# Nanobody design against 7,8-dihydroneopterin aldolase

This site on 7,8-dihydroneopterin aldolase from Nitriliruptoria posed a problem of mixed chemistry. Acidic and basic side chains lay among small hydrophobic patches, spread over helices, loops and a strand. A binder had to cover the nonpolar surface while accommodating the charges beside it.

Target sequence: MGAGDRIELVGLRAYGRHGVQPEEHTRGQPFVVDVTLSVDLRGAGASDALRDTVDYGALADRVRAAITDTRFDLIEALAEHVAGLALDEPRVEEASVRVAKPHAPVPADVGEVAVSVTRSRESAS

Starting nanobody: QVQLQESGGGLVQPGGSLRLSCAASGSVSSIKLYGWYRQPPGKQREWVATIFGSGGIQYADSVKGRFAISRDNAKNTVYLQMNDLKPEDTAVYYCNALWGTTYSWGQGTQVTVSS

All structures and outcomes here were computed by prediction, and none was measured in an assay. Numbering is sequential along each chain and follows no antibody scheme. Mutations are always in the binder, and each candidate was made from the running best and compared with it.

## 1. Gln58Glu/Tyr103Phe

Binder Gln58, in CDR2, touched target Phe72 and hydrogen-bonded to the Arg71 backbone. Tyr103, in CDR3, lay against target Gly84, Leu87 and Arg119, hydrogen-bonded to Glu80, and paired its backbone with Ser120 and Glu122. The calculation strongly disfavored the candidate and gave no reliable binding mode. Phenylalanine lacks the tyrosine hydroxyl, but neither mutation could be blamed alone.

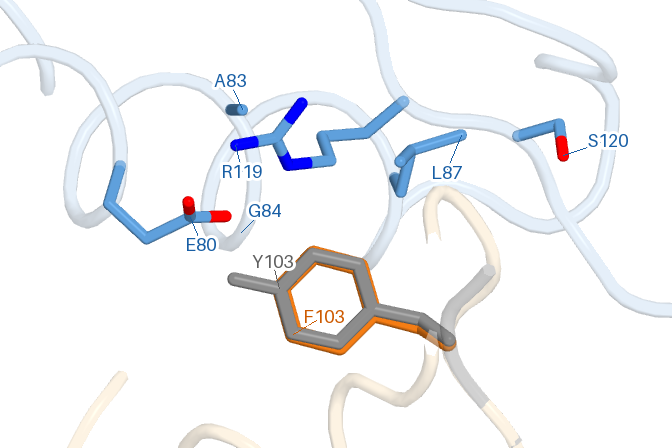
Tyr103Phe overlaid on the earlier pose near target Glu80, Gly84, Leu87 and Arg119, with the old side chain gray, the new one orange and the target blue. Dashes in these pictures mark polar contacts in a single prediction; the text follows the consensus of the predictions, so the two can differ.

## 2. Phe52Val/Tyr103Gln

Phe52, in CDR2, rested on target Phe72 and Ala77, while Tyr103 covered Gly84 and Leu87. This pair was heavily disfavored, and the nanobody could not be placed with confidence. Removing both rings probably cost too much nonpolar contact.

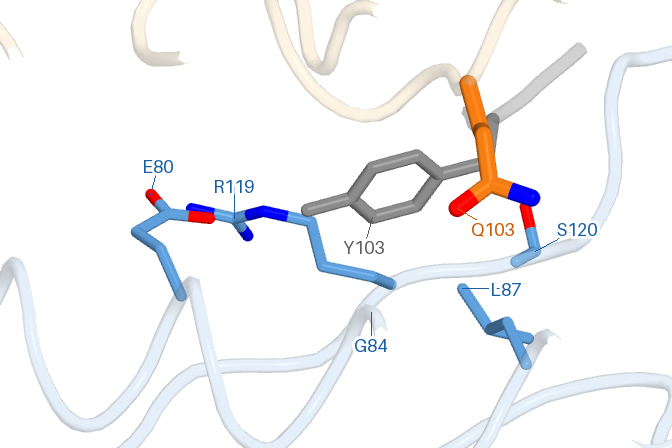
Tyr103Gln with target Glu80, Gly84, Leu87 and Arg119.

## 3. Phe52Tyr/Leu98Phe/Tyr103Gln

Besides the same two aromatic positions, this candidate changed CDR3 Leu98, which touched target Glu80. It too was strongly disfavored, with no dependable pose. Keeping a ring at 52 and adding one at 98 did not rescue a design carrying Gln103.

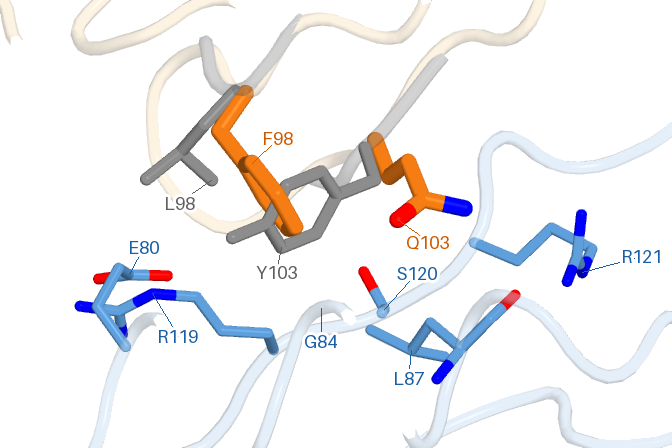
Tyr103Gln and Leu98Phe overlaid on the earlier pose near target Glu80, Leu87 and Arg119.

## 4. Leu98Val/Thr102Leu/Tyr103Phe

Leu98 and Tyr103 both contacted target Glu80, and Thr102 hydrogen-bonded to Ser120 and touched Glu122. The calculation disfavored the combination by a wide margin. No credible complex emerged, so the cause remained unclear.

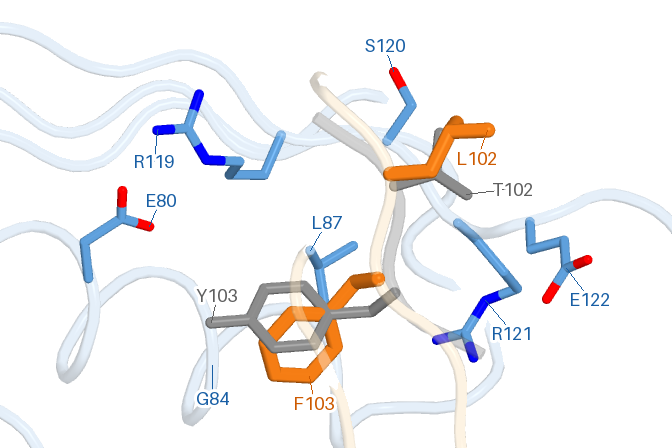
Tyr103Phe and Thr102Leu with target Glu80, Arg119, Ser120 and Glu122.

## 5. Thr101Gln/Ser104Tyr

In CDR3, Thr101 made a backbone hydrogen bond with target Ser120, and Ser104 hydrogen-bonded to Glu122. The candidate was favored by the calculation and became the running best.

Gln101 kept the backbone bond, and Tyr104 lay against Glu122. Binder Tyr37 gained a hydrogen bond to the target's Gly84 backbone, while binder Trp99 left Glu122. The broad ring at 104 may have covered the target better than serine, although its effect was not isolated.

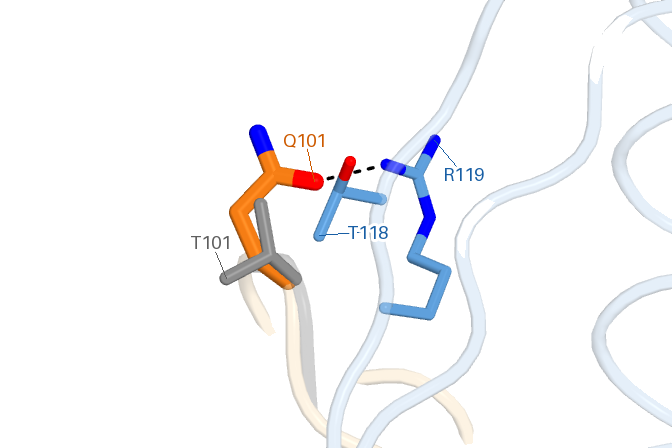
Thr101Gln with target Thr118 and Arg119.

## 6. Gln101Ser/Thr102Ile/Tyr103Met

These consecutive residues ran along target Ser120 to Glu122, with the Tyr103 ring reaching Gly84 and Leu87. Replacing them was sharply disfavored and left the pose uncertain. Flexible methionine may have been a poor substitute for a flat ring.

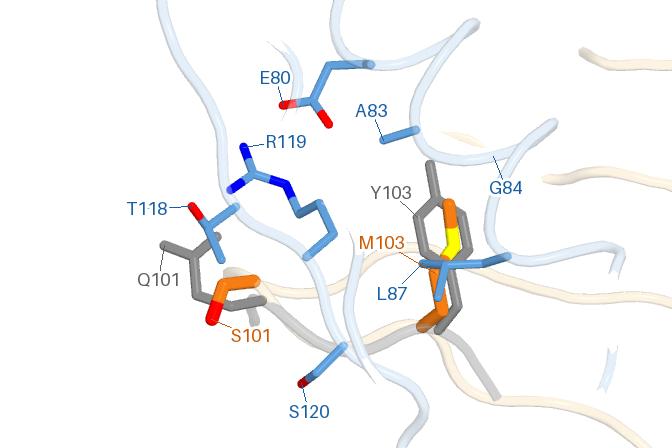
Tyr103Met and Gln101Ser with target Glu80, Gly84, Leu87 and Arg119.

## 7. Gln101Asp/Thr102Val/Tyr103Phe

Gln101 contacted target Ser120 through its backbone, Thr102 hydrogen-bonded to the same serine, and Tyr103 hydrogen-bonded to Glu80. The calculation favored this set, which was carried forward as the running best.

Asp101 formed a salt bridge with target Arg119, and Val102 lay against Arg121 and Glu122 without the threonine's hydrogen bond. Phe103 gave up the Glu80 bonds but added Ala83 to its contacts and kept the backbone pairing. Binder Gln44 gained a hydrogen bond to target Arg62, while binder Lys32 sat near the like charge of Arg119. The new salt bridge plausibly outweighed the lost bonds. Given candidates 1 and 4, the value of Phe103 seemed to depend on the accompanying residues.

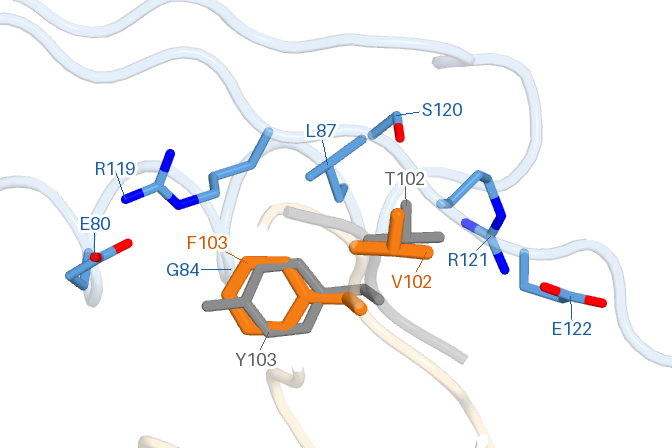
Tyr103Phe and Thr102Val with target Glu80, Leu87, Arg119, Arg121 and Glu122.

## 8. Val102His/Tyr104Asp

Val102 touched target Arg121 and Glu122, and Tyr104 also rested on Glu122. The pair was disfavored. His102 hydrogen-bonded to Ser120, but Asp104 placed a negative charge beside Glu122, and binder Gln44 lost its bonds to target Asp55 and Arg62. Charge repulsion probably contributed.

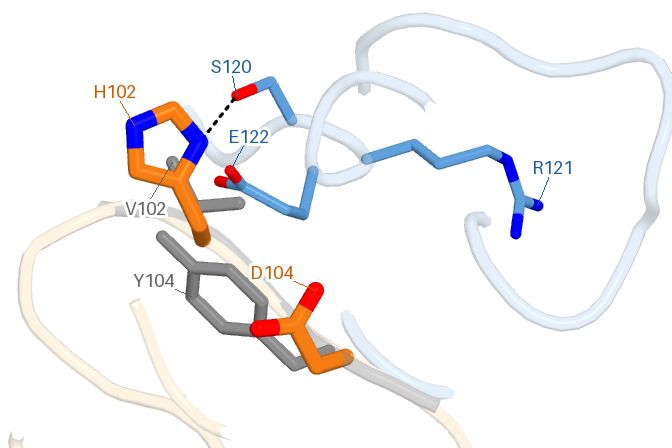
Val102His and Tyr104Asp with target Ser120, Arg121 and Glu122.

## 9. Leu33Pro/Phe52Val/Asp101Phe

Leu33, in CDR1, only grazed target Glu80, whereas Phe52 lay on Phe72 and Ala77, and Asp101 paired with Arg119. This candidate was strongly disfavored and had no trustworthy pose. It removed both a ring and the charge that met Arg119, and proline may also have strained CDR1.

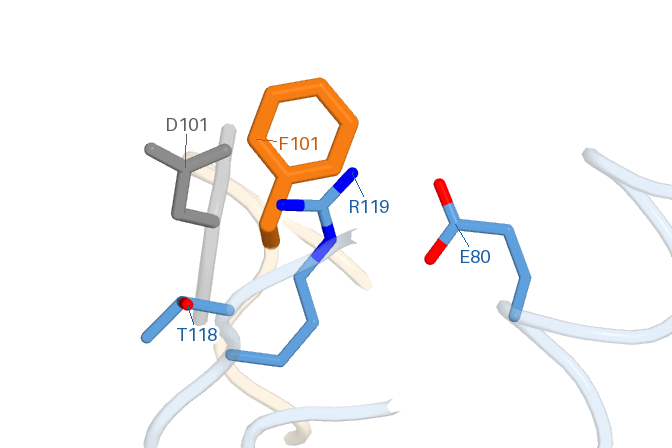
Asp101Phe overlaid on the earlier pose near target Glu80, Thr118 and Arg119.

## 10. Asp101Ala/Phe103Val

Asp101 and Phe103 both contacted target Arg119, and the ring also covered Ala83, Gly84 and Leu87. The calculation heavily disfavored the smaller residues and found no convincing complex. Alanine cannot form the salt bridge, and valine was probably too short to span the patch.

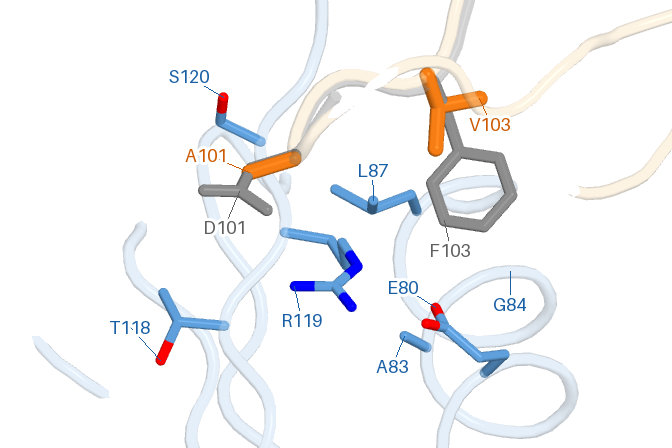
Phe103Val and Asp101Ala with target Ala83, Gly84, Leu87 and Arg119.

## 11. Leu33Ile/Tyr104Lys

Leu33 had marginal contact with target Glu80, and Tyr104 lay against Glu122. The result was strongly disfavored, even though Ile33 packed against Glu80 and Lys104 formed a salt bridge with Glu122. Binder Tyr37 lost its contacts with target Gly84 and Asp88, suggesting a shift that the new charge pair could not offset.

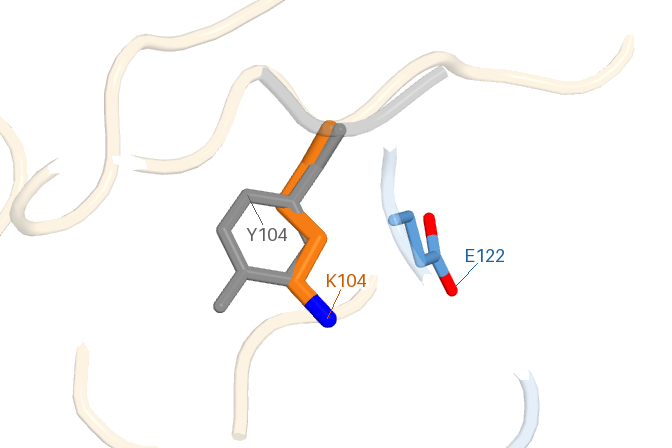
Tyr104Lys with target Glu122.

## 12. Thr50Tyr/Leu98Gln

Thr50, in CDR2, brushed target His81, and Leu98 lightly touched Glu80 and Arg119. The calculation disfavored these mutations by a large margin and settled on no pose. Such faint original contacts did not explain the loss, though tyrosine may have been too bulky.

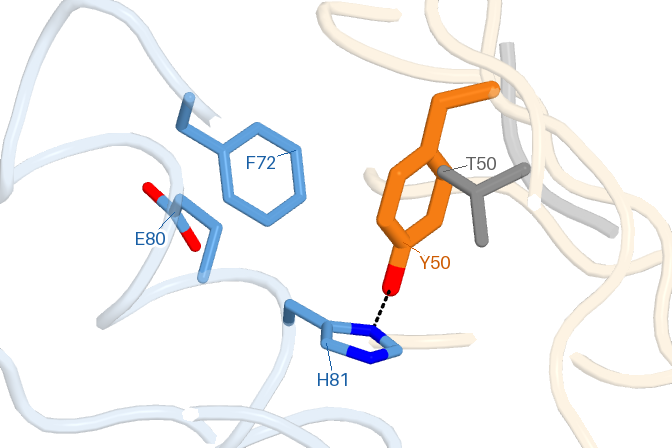
Thr50Tyr with target Phe72, Glu80 and His81.

## 13. Leu33Ile/Thr50Arg/Phe103Leu

Leu33 and Thr50 just reached target Glu80 and His81, respectively, while Phe103 covered Ala83, Gly84 and Leu87. Again the candidate was strongly disfavored, with no reliable placement. Either the lost ring or a long, charged side chain at 50 could have been responsible.

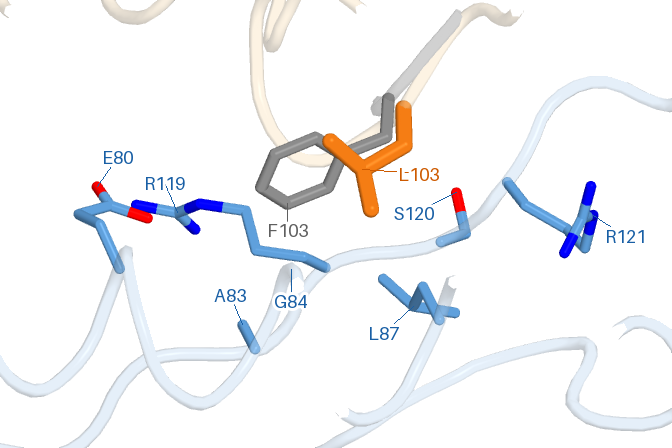
Phe103Leu overlaid on the earlier pose near target Ala83, Gly84, Leu87 and Arg119.

## 14. Lys32Leu/Asp101Thr/Tyr104Ser

Lys32, in CDR1, sat near target Arg119, the salt-bridge partner of Asp101, and Tyr104 touched Glu122. The calculation disfavored the change. Leu32 made no lasting contact, Thr101 kept only the backbone bond to Ser120, and Ser104 hydrogen-bonded to Glu122. Binder Tyr37 and Gln44 lost their hydrogen bonds to the target. Removing the like-charge pair apparently did not compensate for these losses.

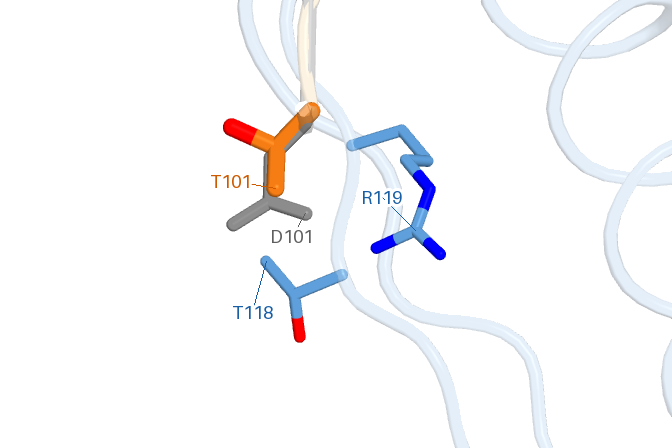
Asp101Thr with target Thr118 and Arg119.

## 15. Phe52Asp/Asp101Glu

Phe52 lay on target Phe72 and Ala77, and Asp101 paired with Arg119. This combination was sharply disfavored. Asp52 had no stable contact, and Glu101 touched Arg119 without forming the salt bridge. A carboxylate likely suited the nonpolar patch poorly, and the longer acid at 101 may have been out of position.

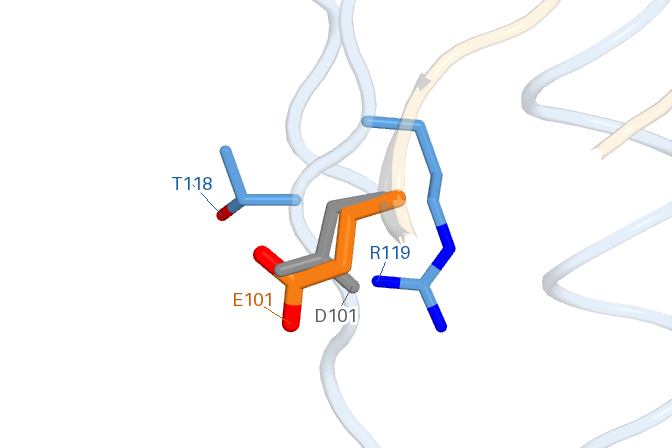
Asp101Glu with target Thr118 and Arg119.

## 16. Tyr34Phe/Gln58Glu

Tyr34, in CDR1, had no persistent target contact, while Gln58 touched target Thr70 and Phe72 and hydrogen-bonded to the Arg71 backbone. Favored by the calculation, this candidate became the running best.

Phe34 still made no steady contact. Glu58 kept the earlier interactions and also packed against Arg71. An acid near that arginine may have helped, but no salt bridge appeared, and an indirect effect of Phe34 remained possible. Glu58 was therefore not harmful in every setting, despite candidate 1.

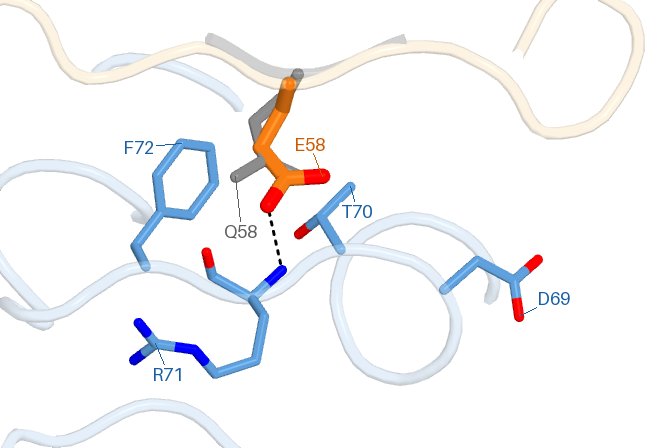
Gln58Glu with target Asp69, Thr70, Arg71 and Phe72.

## 17. Phe52Thr/Phe103Leu/Tyr104Val

Phe52 contacted target Phe72 and Ala77, Phe103 covered the patch around Gly84, and Tyr104 rested on Glu122. The calculation strongly disfavored the replacements and could not place the binder confidently. The smaller side chains probably left too little contact surface.

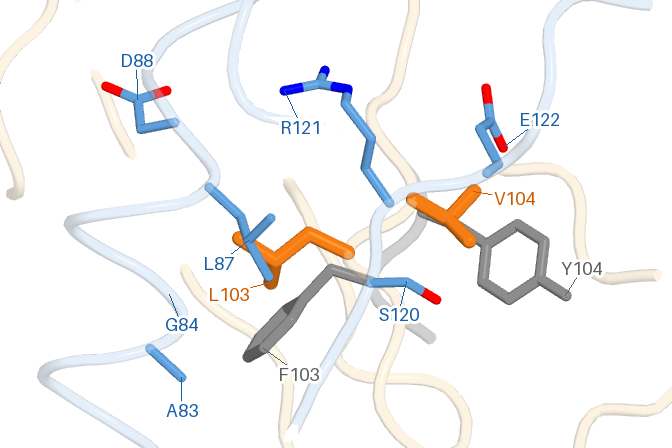
Phe103Leu and Tyr104Val overlaid on the earlier pose near target Ala83, Gly84, Leu87 and Glu122.

## 18. Val102Ile/Phe103Tyr

Val102 touched target Arg121 and Glu122, and Phe103 lay on Ala83, Gly84, Leu87 and Arg119. The candidate was disfavored. Both new residues kept those contacts, and Tyr103 regained a hydrogen bond to the Glu80 backbone, while binder Glu58 lost its packing against target Arg71. These small differences offered no clear explanation.

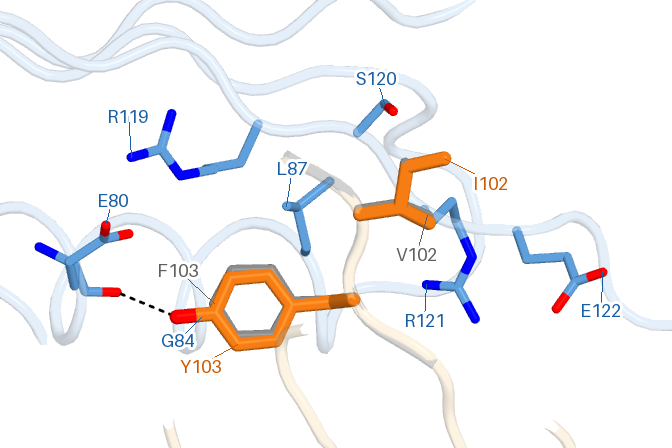
Phe103Tyr and Val102Ile with target Glu80, Leu87, Arg119, Arg121 and Glu122.

## The resulting design

Candidate 16 was the overall best, carrying Tyr34Phe/Gln58Glu/Thr101Asp/Thr102Val/Tyr103Phe/Ser104Tyr. The calculation strongly favored it over the start and predicted its interface with confidence.

Final sequence: QVQLQESGGGLVQPGGSLRLSCAASGSVSSIKLFGWYRQPPGKQREWVATIFGSGGIEYADSVKGRFAISRDNAKNTVYLQMNDLKPEDTAVYYCNALWGDVFYWGQGTQVTVSS

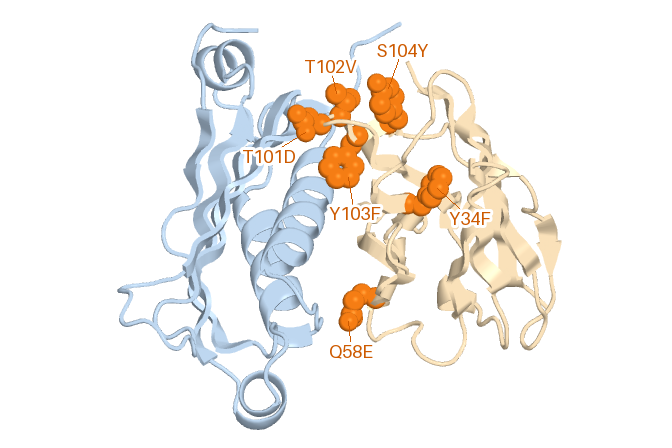
The final complex, with the target pale blue, the binder pale orange and the side chains that differed from the start as orange spheres.

## What the predictions favored

The predictions favored a CDR3 whose backbone paired with target Ser120 and Glu122, with an aromatic ring at binder position 103 over Ala83, Gly84, Leu87 and Arg119. Around that ring, they favored aspartate at 101 facing Arg119, a compact valine at 102 and tyrosine at 104 against Glu122. In CDR2, they favored Phe52 on target Phe72 and Ala77, with Glu58 beside Arg71.

The binder's framework supplied the rest and was never varied at these contacts. Tyr37, Arg45 and Trp105 surrounded target Asp88, Trp47 lay on Thr70, His81 and Leu85, and Gln44 hydrogen-bonded to Arg62.

The predictions argued against nonaromatic residues at 103, replacement of Phe52 or Asp101, either charge at 104, and bulky residues at 50. Because every candidate combined mutations, these preferences were inferences from combinations, and any gain in affinity remained a prediction.